Designing a minibinder for a UPF0033 domain

The target, from a UPF0033 domain-containing protein of Actinomycetota: MSVAEELDCRGMRCPLPVIHLARALPGVAIGDVVRVLATDPAAAVDIPAWCRMRNQEYLGEPAEGAYDVRRRS

The starting design, a 93-residue minibinder: SPEEEARDVEDWAASVRESPRRRLGASPERFHEIVERLVDIFAKFTDRDLVDLARASDGRVMDRFLAETARALPGDPYQAKTIQILKDIFAAQ

Modelled complex:
Amino acid sequence: MSVAEELDCRGMRCPLPVIHLARALPGVAIGDVVRVLATDPAAAVDIPAWCRMRNQEYLGEPAEGAYDVRRRS
Amino acid sequence: SPEEEARDVEDWAASVRESPRRRLGASPERFHEIVERLVDIFAKFTDRDLVDLARASDGRVMDRFLAETARALPGDPYQAKTIQILKDIFAAQ
């Protein structure tokens, strides 16, 4: 499955990766997947929590340090 | 320099993220709610705005950020404390 956008946030401290995700998601179509690359371990907590709060679909980690989110709204 | 600006934003944002846990003693659930609402606020600001916030270099940008924070946390029992923490972080820049 190809992603609509991949955000390279490696080397950034949280919450920066989630901020980039929040900025990018409105720019893709509903149903599209955005992949966030992040090395800060807090991303594993922040990204799913943000998705839950914003009613977006967290798809999980397809690989270590990669977080997939599908836009739902 | 662009690299120094990026580092300043990262340090500031990380400090803001950790402050509810360290200063408010928020439960794990409440901590995450506060942090993710702040993320939504940050996402409304440009990269230039974030540098100005991190450096406390533009009071108008600071006022907008505090106003957005107040709107985003209206039912939050920690709202006033969170706003004061953000003001203290800005003052320490």
């Amino acid at each position: 499955m190809s992603v609509a956008e991949e955000l390279d946030c490696r080397g950034m401290r949280c919450p920066l990766p989630v901020i980039h995700l929040a900025r990018a998601l409105p720019g893709v179509a509903i149903g599209d997947v955005v992949r966030v690359l992040a090395t800060d371990p807090a991303a594993a907590v922040d990204i799913p929590a943000w998705c839950r709060m914003r009613n977006q679909e967290y798809l999980g980690e397809p690989a270590e340090g990669a977080y997939d989110v599908r836009r739902r709204s | 320099s662009p690299e120094e600006e990026a580092r300043d934003v990262e340090d500031w944002a990380a400090s803001v993220r950790e402050s509810p846990r360290r200063r408010l003693g928020a439960s794990p659930e409440r901590f995450h709610e506060i942090v993710e609402r702040l993320v939504d606020i940050f996402a409304k600001f440009t990269d230039r705005d974030l540098v100005d916030l991190a450096r406390a270099s533009d009071g108008r940008v600071m006022d907008r950020f505090l106003a957005e924070t107040a709107r985003a946390l209206p039912g939050d029992p920690y709202q006033a404390k969170t706003i004061q923490i953000l003001k203290d972080i800005f003052a320490a820049q």

The site on the target combines a loop, Gly11 to Pro15, with a helical surface. That surface has hydrophobic residues, including Leu16, Val18, Ile19, Trp50 and Met53, and charged ones: Arg23, Asp46 and Arg54. All structures and changes in binding here are predictions, not measurements. Each trial alters the best design so far, the incumbent, and is judged against it.

The first trial puts glutamate in place of binder Arg17, which lies against the target's Cys14 and Pro15 and forms a salt bridge with its Asp46. The mutant should bind less avidly than the incumbent. No reliable pose emerges, but the reversed charge probably turns attraction to Asp46 into repulsion.

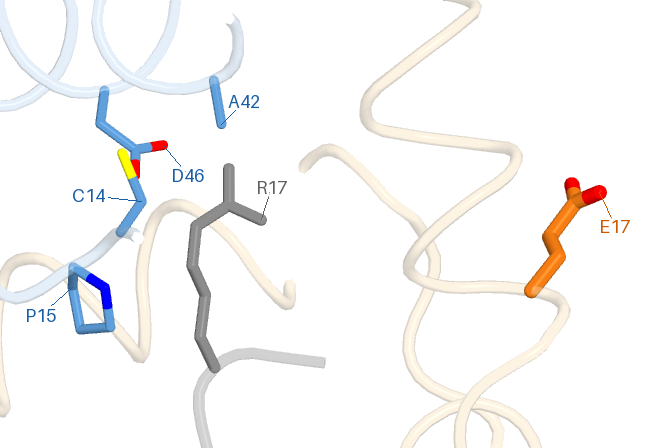
Glutamate (orange) in place of Arg17 (gray), overlaid on the earlier pose, with target Cys14, Pro15 and Asp46 (blue). Each close-up shows one of several predicted models, with close polar atoms joined by dashes; the text goes by what most predictions agree on, which may be fewer bonds.

Next come glutamate in place of Asp40 and glycine in place of Asp47. Binder Asp40 hydrogen-bonds to target Trp50 and pairs with target Arg54, while Asp47 pairs with target Arg23. The resulting binder is predicted to grip less firmly. Its placement is uncertain; glycine cannot keep a salt bridge and glutamate may overreach, so either could be responsible.

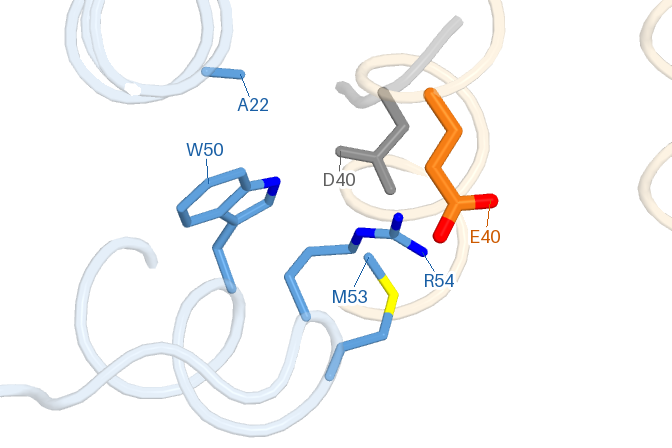
Glutamate in place of Asp40, overlaid on the earlier pose, with target Trp50, Met53 and Arg54.

Trial three puts tyrosine in place of Ala43, which rests on target Ala22. The variant is a worse binder in the prediction. It has no dependable pose, though a large ring may simply not fit where the helices meet.

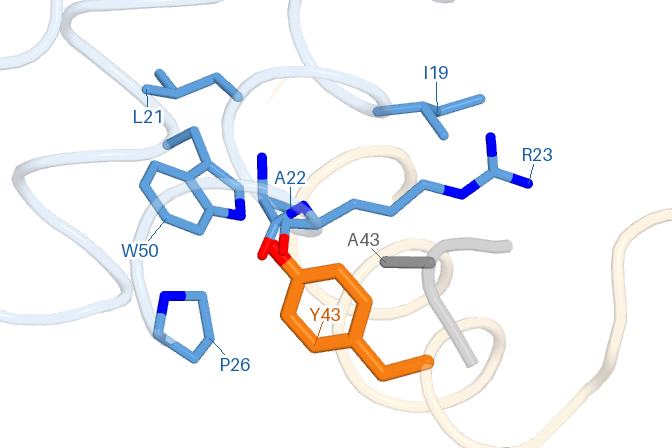
Tyrosine in place of Ala43, overlaid on the earlier pose, with target Ile19, Ala22 and Arg23.

Trial four combines phenylalanine in place of Arg17, the partner of target Asp46, with arginine in place of Glu33, which only grazes target Met53. Predicted binding gets worse, and the new contacts are unclear. Losing the Asp46 salt bridge would fit the first trial too, but the replacements cannot be separated.

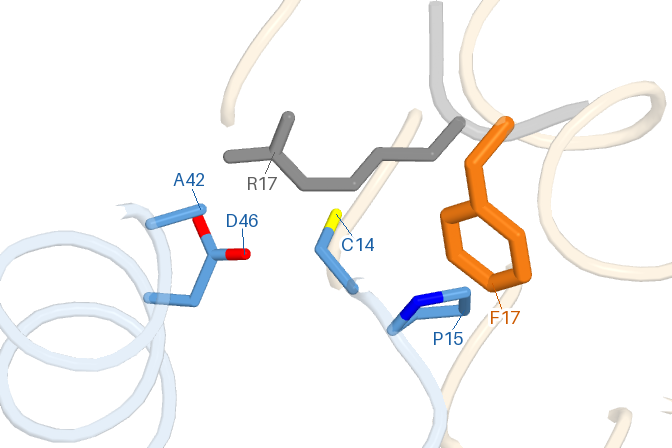
Phenylalanine in place of Arg17, with target Cys14, Pro15 and Asp46.

The fifth trial puts tryptophan in place of His32, which touches target Val45. This mutant should bind less avidly than the incumbent. The larger ring may be hard to accommodate, although there is no trustworthy pose to confirm it.

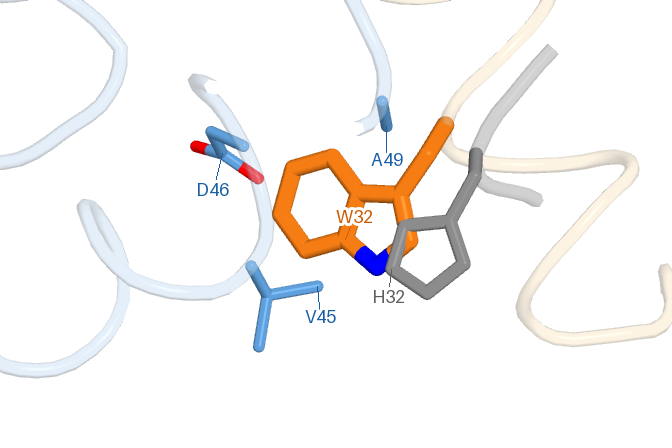
Tryptophan in place of His32, overlaid on the earlier pose, with target Val45, Asp46 and Ala49.

Trial six has isoleucine in place of Glu36 and histidine in place of Phe45. Glu36 sits against the target's Ala49, Trp50 and Met53, near the like charge of its Asp46. Phe45, in a binder loop, makes a backbone hydrogen bond to target Arg23. The pair is expected to loosen the grip. With the pose unresolved, one can only infer that any charge relief is outweighed by isoleucine's branched shape, the loss of phenylalanine, or both.

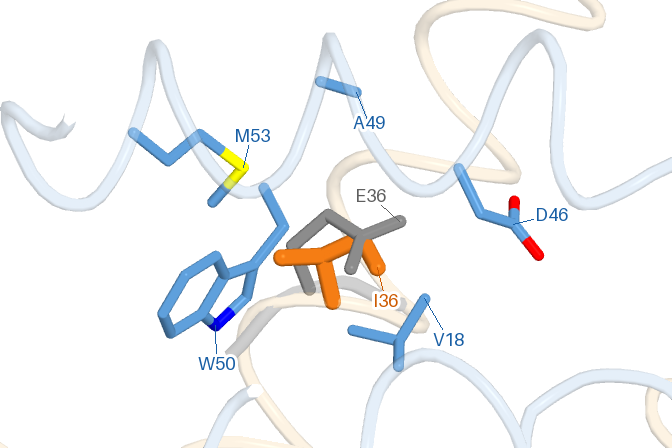
Isoleucine in place of Glu36, with target Asp46, Ala49, Trp50 and Met53.

Trial seven puts glutamate in place of Ala43, opposite target Ala22. The variant is computed to be a worse binder, with no clear docking position. Since an acid and an aromatic both lose here, limited room is the simplest explanation.

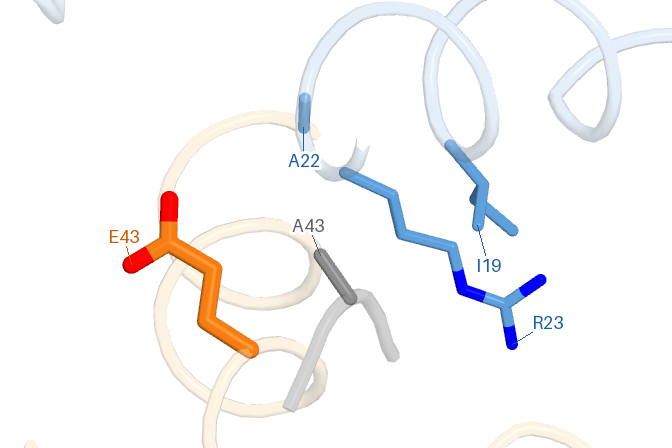
Glutamate in place of Ala43, overlaid on the earlier pose, with target Ile19, Ala22 and Arg23.

The eighth trial brings asparagine in place of Glu10, which leans on target Leu16, and alanine in place of Glu36, the acid near target Asp46. Predicted binding gets far better, and this design becomes the incumbent. Asn10 hydrogen-bonds to the target backbone at Gly11 and Arg13 and nestles against Met12 and Arg13 in that loop, while Ala36 keeps contact with target Met53. Binder Val9 and Ala13 now meet target Leu16, and Ala14 meets target Arg13, though some contacts with target Pro15 and Val45 go. An amide suits exposed backbone, and alanine removes both bulk and a likely repulsion, but this trial cannot divide the credit.

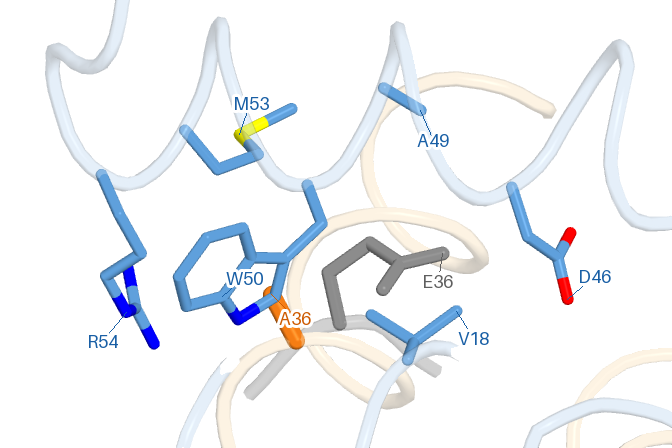
Alanine in place of Glu36, with target Asp46, Trp50 and Met53.

Trial nine puts lysine in place of Arg37, whose positive charge lies close to target Arg54. The mutant should bind more avidly, and it takes over as incumbent. Lys37 makes no lasting contact with the target, so the gain probably comes from easing repulsion, even though the charge is retained.

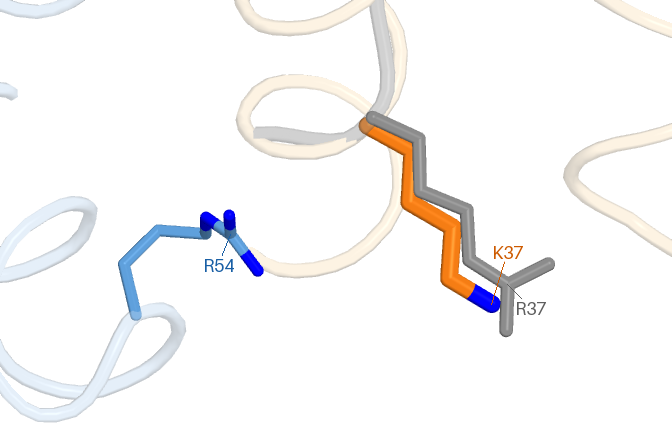
Lysine in place of Arg37, with target Arg54.

Trial ten puts tryptophan in place of Ala36, which touches target Met53. This yields a binder predicted to grip far less firmly. The ring reaches the target's Asp46, Ala49, Trp50 and Met53, but binder Arg17 stops packing against Asp46 and binder His32 leaves Ala49. Bulk here seems to gain contacts at its neighbours' expense.

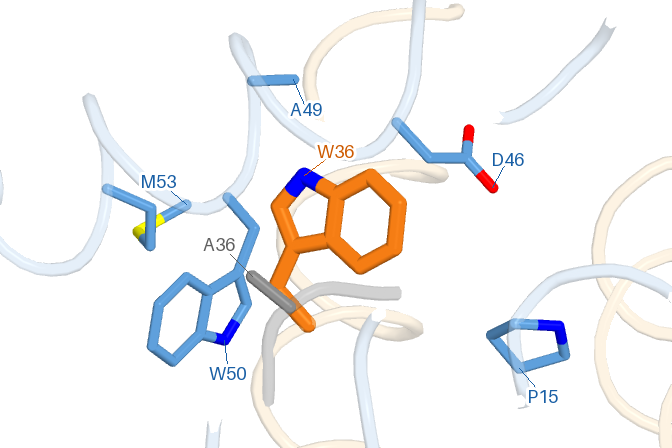
Tryptophan in place of Ala36, with target Asp46, Ala49, Trp50 and Met53.

The eleventh trial puts serine in place of Val9, which lies against target Leu16. The variant is modelled as a far worse binder. Ser9 finds no steady partner, the salt bridge from binder Asp11 to target Arg13 disappears, and binder Ala14 and Arg17 lose packing. Valine's hydrophobic contact may help seat the whole first helix.

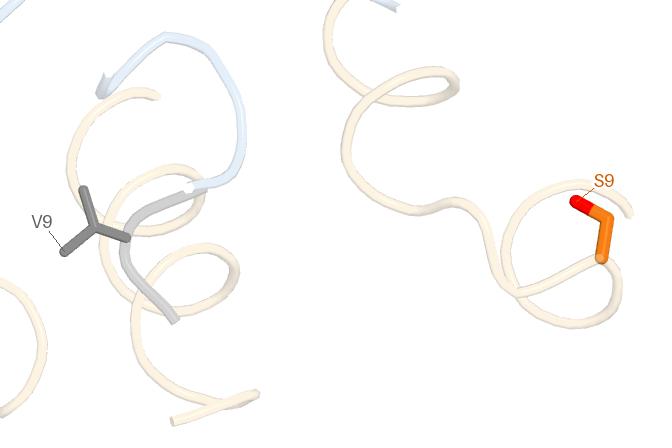
Serine in place of Val9, with the old binder overlaid on the new pose.

Trial twelve puts aspartate in place of Glu18, which has no stable contact with the target. Computed binding gets worse. Asp18 makes none either; binder Arg17 gains contact with target Pro15, and Asn10 loses its hydrogen bond to target Gly11. The position's own contacts do not explain this, though aspartate's lower helix propensity might.

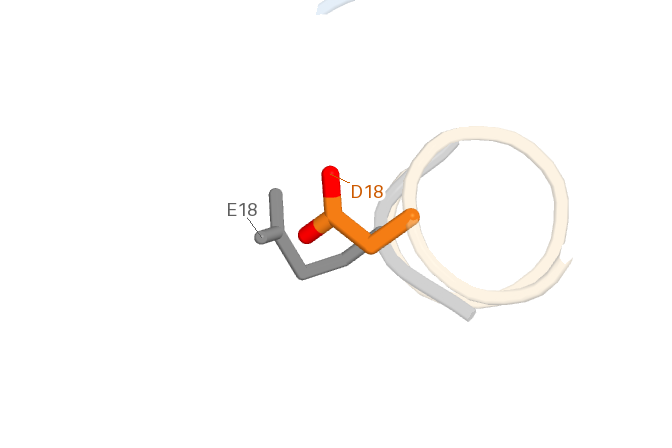
Aspartate in place of binder Glu18.

Trial thirteen puts tryptophan in place of Asn10, which bonds to the target backbone at Gly11 and Arg13 and touches its Met12, Arg13 and Leu16. The mutant should bind far less avidly. Trp10 finds no hold, the pose shifts, and the first helix loses its packing with target Leu16 and its salt bridge to target Arg13. This suggests that a small polar side chain here helps anchor the binder to the loop.

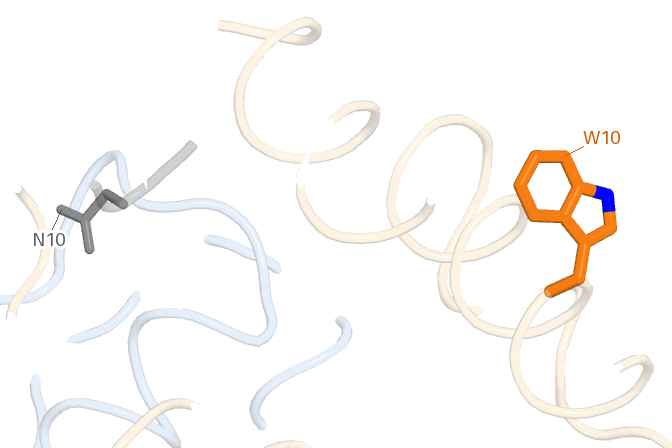
Tryptophan in place of Asn10, with the old binder overlaid on the new pose.

Trial fourteen puts methionine in place of Val35, which only brushes target Pro15. The result is predicted to grip more firmly and becomes the incumbent. Met35 settles against Pro15 as binder Val39 gives up that contact. Ala36 gains a backbone hydrogen bond to target Arg54, and Ala43 now touches target Arg23. The longer, flexible side chain probably spans a gap that valine cannot.

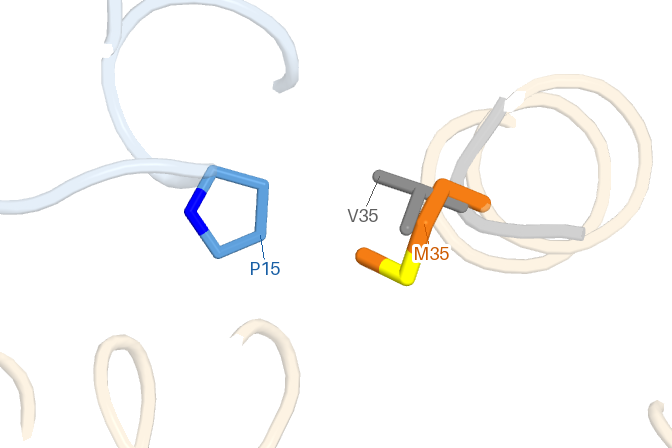
Methionine in place of Val35, with target Pro15.

Trial fifteen combines threonine in place of Asn10, which holds the target loop, with methionine in place of Ala36, which meets target Met53 and Arg54. Predicted binding gets far worse. Thr10 touches target Arg13 without the backbone hydrogen bonds, and Met36 presses on the target's Asp46, Trp50 and Met53. Binder His32 and Asp47 gain hydrogen bonds to target Asp46 and His20, respectively, but binder Asp11 loses its salt bridge, and Arg17 and His32 lose the same packing as with Trp36. A weaker hold on the loop, crowding at position 36, or both may be responsible.

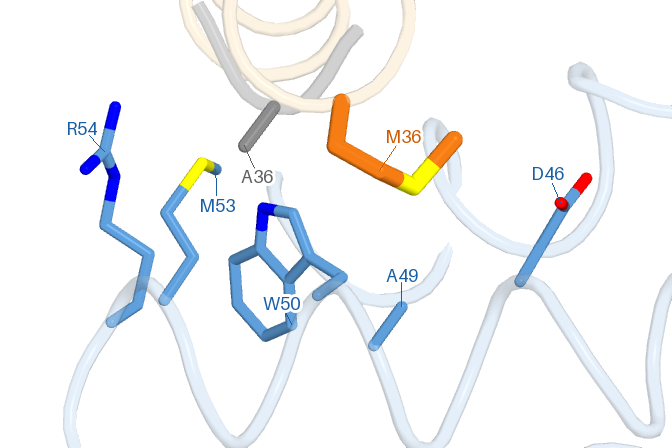
Methionine in place of Ala36, with target Asp46, Trp50 and Met53.

Trial sixteen has leucine in place of Ala13, which touches target Leu16, and glutamine in place of His32, which touches target Ala49. The mutant should bind about as well as the incumbent, which stays. Leu13 adds contacts with target Pro15 and Ile19, and Gln32 hydrogen-bonds to target Asp46, while binder Val9, Arg17 and Ala43 each lose some packing. The gains and losses may cancel.

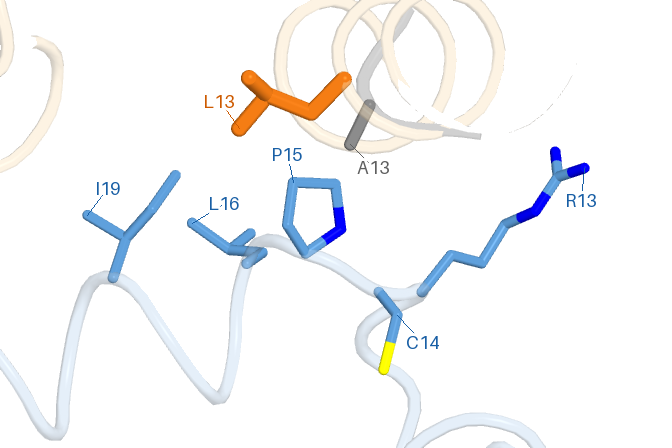
Leucine in place of Ala13, with target Pro15, Leu16 and Ile19.

The best design overall comes from trial fourteen, carries Asn10, Met35, Ala36 and Lys37, and is predicted to bind far better than the start, with a confidently modelled interface: SPEEEARDVNDWAASVRESPRRRLGASPERFHEIMAKLVDIFAKFTDRDLVDLARASDGRVMDRFLAETARALPGDPYQAKTIQILKDIFAAQ

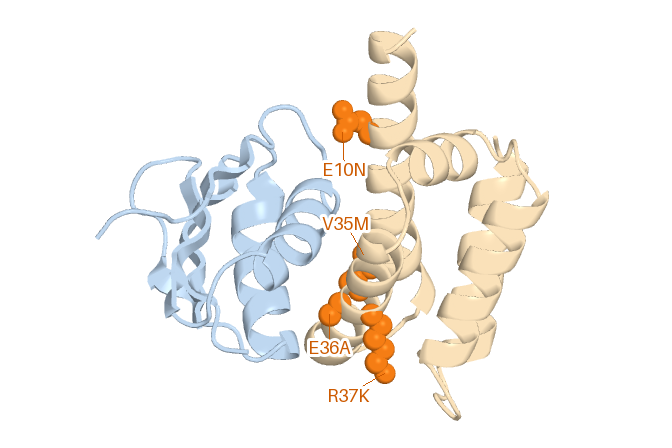
The final complex, with the target pale blue, the binder pale orange and side chains that differ from the start as orange spheres.

On the binder's first helix, the predictions favor hydrophobic Val9 against target Leu16, the small amide of Asn10 on the target loop's backbone, and Asp11 and Arg17 opposite target Arg13 and Asp46. On the second, they favor the nonpolar reach of Met35 toward target Pro15 and small alanines at positions 36 and 43. Binder Val39 and Phe42, never varied, cover the patch around target Ile19, while Asp40 and the third helix's Asp47, varied only together, pair with target Arg54 and Arg23.

The predictions disfavor bulk at binder positions 10, 36 and 43, tryptophan at 32, serine at 9, aspartate at 18, and like charges close to target Asp46 or Arg54. A larger side chain looks worthwhile where it fills a gap and leaves the main anchors in place.